Interviewer: What surface does the binder cover on our target, the protein component of bacterial ribonuclease P?

Designer: It covers a largely nonpolar patch where a helix lies beside beta strands, bordered by arginines and lysines. The structures, and every verdict on whether binding rises, falls or holds, are computed rather than measured.

Interviewer: The target sequence is MFVSLRSPADFLAVYRTGTRSRKGGLLVIQAKRDDGIPRLGFVAGKKVGNAVQRNRAKRRMREAARRVDLPSGFDIVLVATAEVNDAAFPTLVDWLSDLLEANRMKIEGKRS

The starting minibinder is DFKSKEDFKEYLDGSKDIFLDHLIERYEKYSKGLSPSESIKKAKEETKKELKEIKDVLEEGKKYSKNSDMSPEEMIEAILEDLEKNLREYLKNQ

Computed backbone of the complex, before any changes:
């Protein structure tokens, strides 16, 4: 379960300070905050395509986010390239799951 | 601090994508009651206020910019003009 990031400032804070990993057509950036339900933002720029393609990419990323375990107490931004729309939905879910795990390992390694 | 030109470029590209989405959203909200020209103007004014919040980050990354003698304020105006261009192209292709 998650809620949406709302403001550009919230998105950009994640870009500025977040831990990030890339796989396939997906970039996942996450930054620790107070606690509570994770907040998600979805970004699909001009590289994804026209407005229809960008909205489709955001919808597909949102649906994939419903299929995975999201870390509480984080703001998370998912960033698409055109490959997000080309991937089968299970592949997109696998990318997201793998990237969240990669970020978790990076974050937990810093705690040592 | 940005660790590289690539890190600053990623931040800048991301910020442009984010602000374009919010500019379009604002335009669509205002266009329900205002002319296209008035809607663009009002949406730009709000977006400019938010762009000012990243002025210090733009200054920090200035050393990686092709136009390194631009002030953060000039960079913001250039970004706003690019965003407006992209909004108009978006509206033309709807």
């Amino acid at each position: 379960m998650f809620v949406s990031l709302r403001s550009p400032a919230d998105f950009l804070a994640v870009y500025r300070t977040g831990t990030r990993s890339r796989k396939g057509g997906l970039l996942v950036i996450q930054a620790k905050r107070d606690d509570g339900i994770p907040r998600l933002g979805f970004v699909a720029g001009k590289k994804v395509g026209n407005a229809v393609q960008r909205n489709r990419a955001k919808r597909r990323m949102r649906e994939a986010a419903r299929r995975v375990d999201l870390p509480s107490g984080f703001d998370i931004v998912l960033v698409a390239t055109a490959e997000v729309n080309d991937a089968a939905f299970p592949t997109l879910v696998d990318w997201l799951s793998d990237l969240l795990e990669a970020n978790r390992m990076k974050i937990e390694g810093k705690r040592s | 601090d940005f660790k590289s030109k690539e890190d600053f470029k990623e931040y800048l590209d991301g910020s442009k994508d984010i602000f374009l989405d919010h500019l379009i959203e604002r335009y669509e909200k205002y266009s329900k009651g205002l002319s296209p020209s008035e809607s663009i103007k009002k949406a730009k004014e709000e977006t400019k206020k938010e762009l000012k919040e990243i002025k210090d980050v733009l200054e920090e990354g200035k050393k990686y910019s092709k136009n390194s003698d631009m002030s953060p304020e000039e960079m913001i105006e250039a970004i706003l003009e690019d965003l407006e261009k992209n909004l108009r192209e978006y509206l033309k292709n709807q």

How do they meet?

Designer: The binder's first helix lays Y11, I18 and F19 against the target helix bearing P8, F11, L12 and Y15. Acidic binder residues pair with the basic border, and the third helix reaches target K46 and A51. Each variant is compared with the baseline, the best design up to that point.

Interviewer: Classify the predicted effect of binder changes D21Q and I24W on affinity: enhancing, neutral or detrimental?

Designer: Strongly detrimental, so the start remains the baseline. In the first helix, D21 forms salt bridges with target R54 and K58, while neutral Q21 only grazes S4 and R62. I24 brushes target R54, and W24 finds no lasting partner. The binder also sits differently, perhaps because of the lost charge, the added bulk or both.

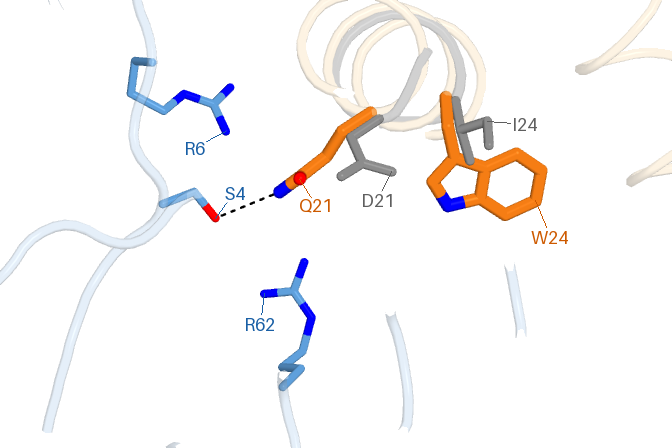
D21Q and I24W near target S4, R6 and R62, with the old binder laid onto the new pose, old side chains gray, new ones orange and target residues blue. The close-ups each come from a single predicted structure, whose polar contacts are dashed; the text counts only contacts that most of the models share.

Interviewer: Is the variant with G14F and V57D predicted to improve on the baseline?

Designer: Yes, and it becomes the baseline. G14, in the first helix, scarcely reaches target Y15, whereas F14 nestles among F11, L12, Y15, V43 and V77. In the second helix, D57 turns a glancing contact with target R16 into a salt bridge. Binder E10 loses its bridges to R20 and R22. Covering nonpolar surface and pairing charges could each explain the gain.

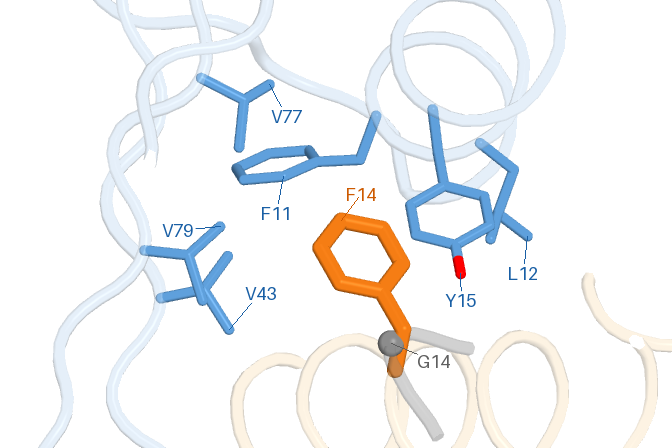
G14F with target F11, L12, Y15, V43, V77 and V79.

Interviewer: Do F19W and H22T raise, lower or preserve predicted binding?

Designer: They roughly preserve it, and neither is kept. W19 rests on target P8 and L12 just as F19 does, so the larger ring finds no new partner. Further along the first helix, T22 keeps the contact with P8 but lacks the histidine's hydrogen bond to the target's R6 backbone, which suggests that bond is dispensable.

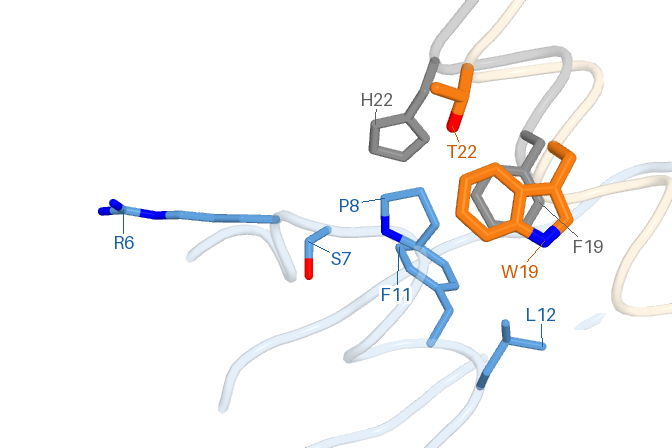
F19W and H22T beside target R6, S7, P8, F11 and L12.

Interviewer: How would you classify F14S with D21S?

Designer: As highly detrimental in the prediction, so both are dropped. No reliable binding arrangement emerges, leaving no new contacts to describe. Small, polar serines replace both the ring in the target's nonpolar hollow and the charge paired with target K58, and either loss could matter.

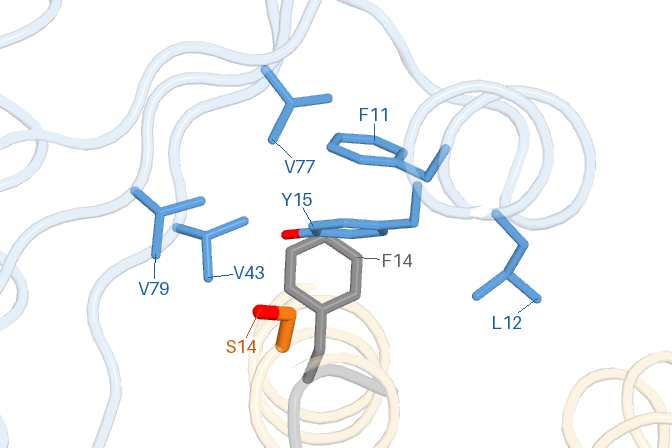
The F14S site with target F11, L12, Y15, V43, V77 and V79.

Interviewer: Are I18V and I54V an expected improvement?

Designer: Yes, and both join the baseline. V18 keeps the isoleucine's contacts with target P8 and F11 but gives up V43. In the second helix, I54 hardly meets target L12, yet the smaller V54 settles against A9 and L12. Binder H22 also gains target F11. Shorter nonpolar side chains may let the helices sit closer, though I can't separate the two changes.

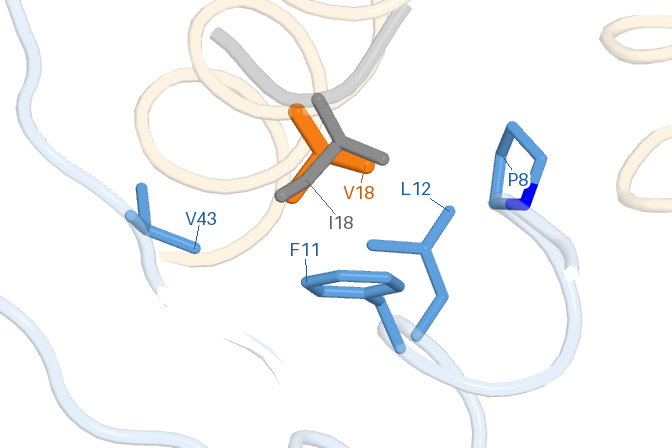
I18V with target P8, F11, L12 and V43.

Interviewer: Indicate what F14L and E50T do to modelled binding.

Designer: They leave it about level, and the baseline stays. L14 still lies against target L12, Y15 and V43, exchanging F11 and V77 for V79. In the second helix, T50 touches target P8 as E50 does. Binder D7 and E10 gain hydrogen bonds to target Y15, while binder V54 loses L12. A sizeable aliphatic side chain apparently can stand in for the ring.

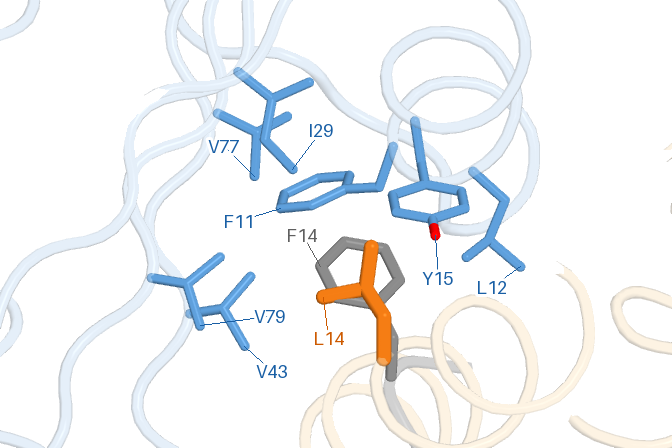
F14L among target F11, L12, Y15, I29, V43, V77 and V79.

Interviewer: Are F14K and H22K predicted to be enhancing, neutral or detrimental?

Designer: Severely detrimental, and they are discarded. Of the phenylalanine's target partners, K14 retains only Y15. K22 stays on target P8 and hydrogen bonds to the R6 backbone, but loses F11. Lysine's charge is probably unwelcome in the nonpolar hollow, and extra positive charge may also suit this basic target poorly.

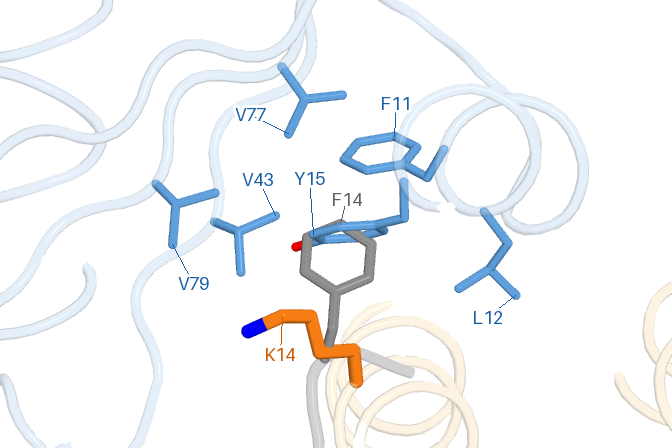
F14K with target F11, L12, Y15, V43, V77 and V79.

Interviewer: Does F14V with E53P beat the baseline in the prediction?

Designer: No, it is a long step backward. V14 reaches only target Y15 and V43. P53 sits more fully against target A9 than the glutamate does, but its neighbor V54 loses A9 and L12. Valine may be too short for the hollow, and proline may distort the binder's second helix. Neither is kept.

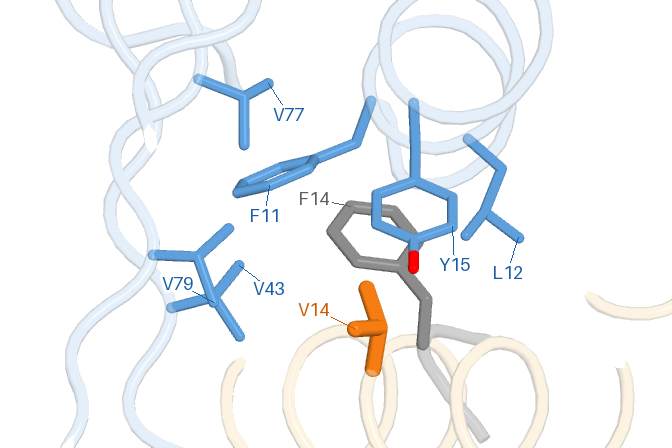
F14V with target F11, L12, Y15, V43, V77 and V79.

Interviewer: Do S15A and D57N raise, lower or preserve expected binding?

Designer: They more or less preserve it, so the baseline holds. Binder A15 touches target L12 just as the serine does, suggesting the hydroxyl adds little. N57 replaces the salt bridge to target R16 with a hydrogen bond, so a charge seems optional there.

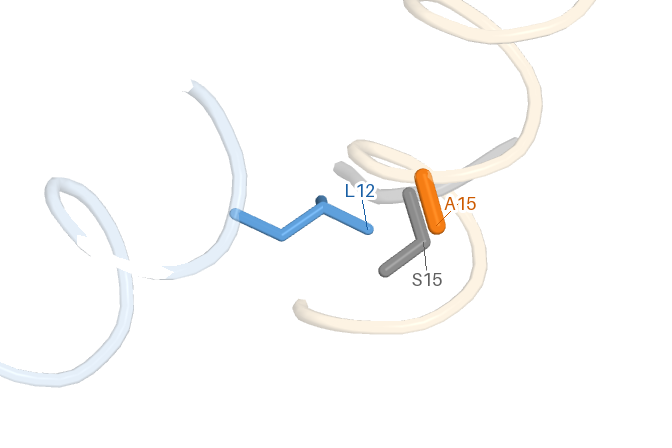
S15A beside target L12.

Interviewer: Classify the computed effect of D57T with N86E.

Designer: About neutral, and neither carries forward. T57 leans on target R16 without a salt bridge. In the third helix, N86 hydrogen bonds to target K46, while E86 lies against it and pairs with its charge. The loss and gain may cancel, or both may be minor.

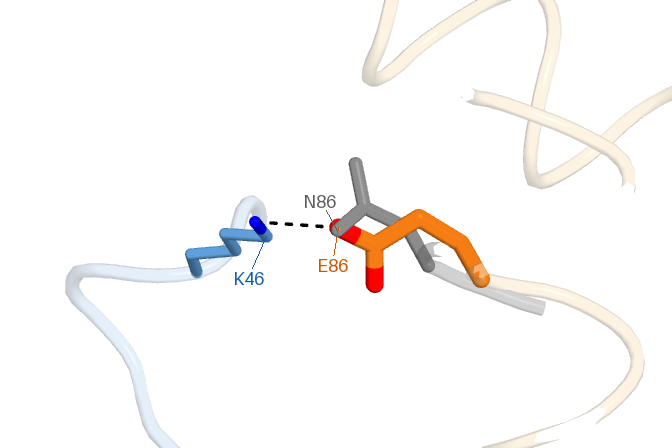
N86E beside target K46.

Interviewer: Is the F14A and F19K variant a predicted improvement?

Designer: No, it falls far behind and is set aside. It yields no trustworthy placement on the target. Alanine removes the ring from the hollow, and lysine puts a charge where F19 covers target P8 and L12. Both plausibly erode the nonpolar center of the interface.

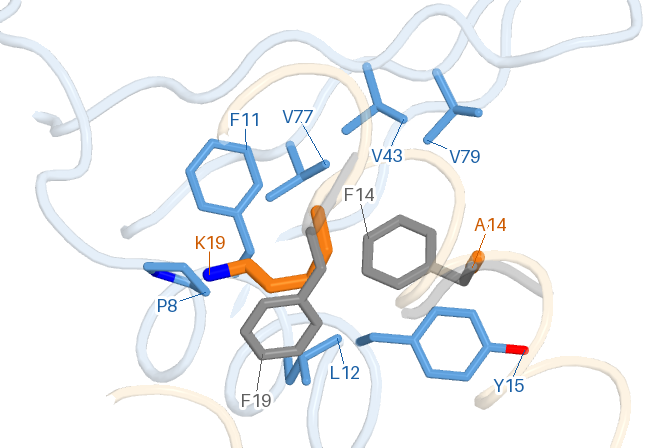
F14A and F19K, with the variant laid onto the earlier pose, near target P8, F11, L12, Y15, V43, V77 and V79.

Interviewer: Which way do D21S and D57E move predicted binding?

Designer: They lower it, so both aspartates stay. S21 offers target K58 a hydrogen bond in place of a salt bridge. E57 keeps its charge but only skims target R16. Since variants without the bridge at 57 hold level, I suspect position 21, although the longer glutamate could also fit badly.

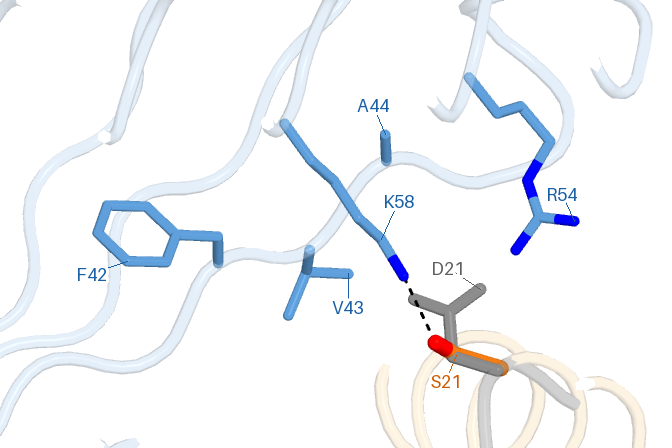
D21S with target F42, V43, A44, R54 and K58.

Interviewer: And the expected effect of V18T with V54Q?

Designer: Detrimental, and the valines remain. T18 still meets target P8 and F11, but brings a hydroxyl to that nonpolar surface. Q54 keeps target L12 and loses A9, and binder S15 loses L12. The likely cost is taking polar groups away from water without good partners.

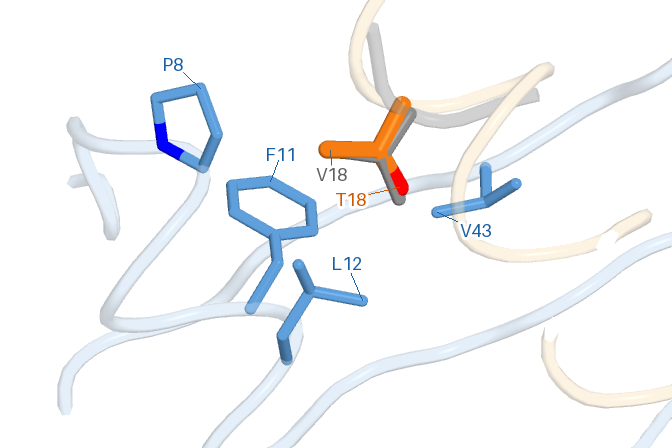
V18T with target P8, F11, L12 and V43.

Interviewer: Do F2Q and Y11A come out ahead in the prediction?

Designer: No, far behind, and they are dropped. No dependable complex emerges. In the baseline, F2 in the binder's opening loop lies against target R16, and Y11 spans target L12, Y15 and R16. Aromatic rings can cover both nonpolar side chains and arginine's flat face, and this variant presumably misses that cover.

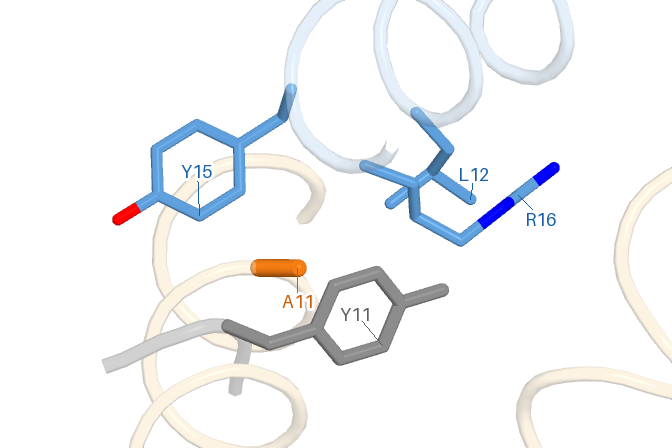
The Y11A site with target L12, Y15 and R16.

Interviewer: Do E10Q and Y11N raise, lower or preserve modelled binding?

Designer: They lower it sharply, leaving the baseline unchanged. Q10, like E10, only brushes target Y15. N11 keeps Y15 but loses L12 and R16, and a new backbone hydrogen bond between binder D1 and target R16 doesn't compensate. The contacts point toward the missing tyrosine, though it isn't changed alone.

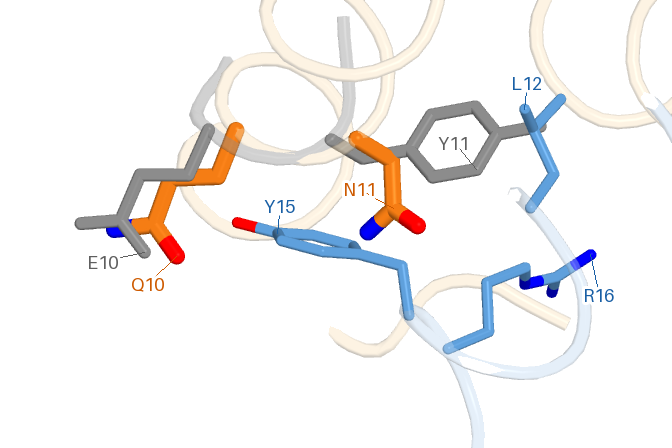
Y11N and E10Q near target L12, Y15 and R16.

Interviewer: How do you classify the predicted effect of E10A with N93E?

Designer: Enhancing, and both are kept. A10 grazes target Y15 much as the glutamate does. N93, at the end of the third helix, has no stable partner, but E93 lies against target N50 and A51, hydrogen bonds to the A51 backbone and forms a salt bridge with R54. That new foothold is the likelier explanation, although the alanine may contribute.

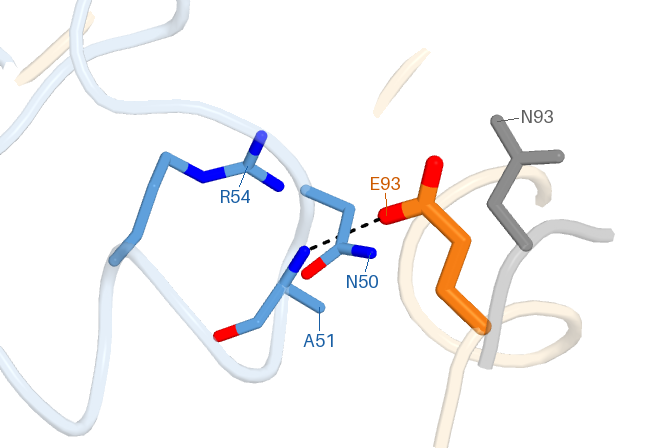
N93E with target N50, A51 and R54.

Interviewer: Which design is best overall?

Designer: The one carrying E10A, G14F, I18V, I54V, V57D and N93E. It is predicted to bind far better than the start, with a confidently modelled interface.

Its sequence is DFKSKEDFKAYLDFSKDVFLDHLIERYEKYSKGLSPSESIKKAKEETKKELKEVKDDLEEGKKYSKNSDMSPEEMIEAILEDLEKNLREYLKEQ

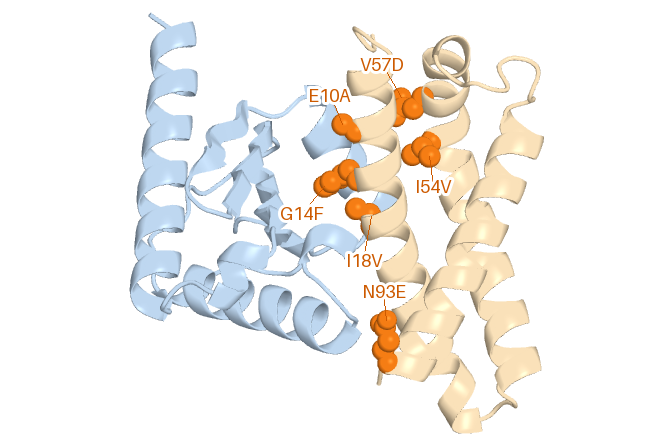
The final complex, with the target pale blue, the binder pale orange and side chains differing from the start as orange spheres.

Interviewer: What does this target want from a binder?

Designer: The predictions favor a nonpolar center with an acidic rim, though paired changes make individual roles an inference. Binder position 14 suits phenylalanine or leucine, filling the hollow between the target's helix and strands. Y11 covers target L12, Y15 and R16, with F2 alongside on R16. An aromatic ring at 19 and valines at 18 and 54 suit the surface around target P8 and L12.

At the rim, they favor binder D21 facing target K58 and E93 facing target R54. Binder positions 15, 22, 50, 57 and 86 tolerate the alternatives seen in the level variants. They disfavor small or charged side chains at 14, losing the ring at 11, and polar replacements at 18, 19 and 54, and they give reason to avoid proline within the second helix.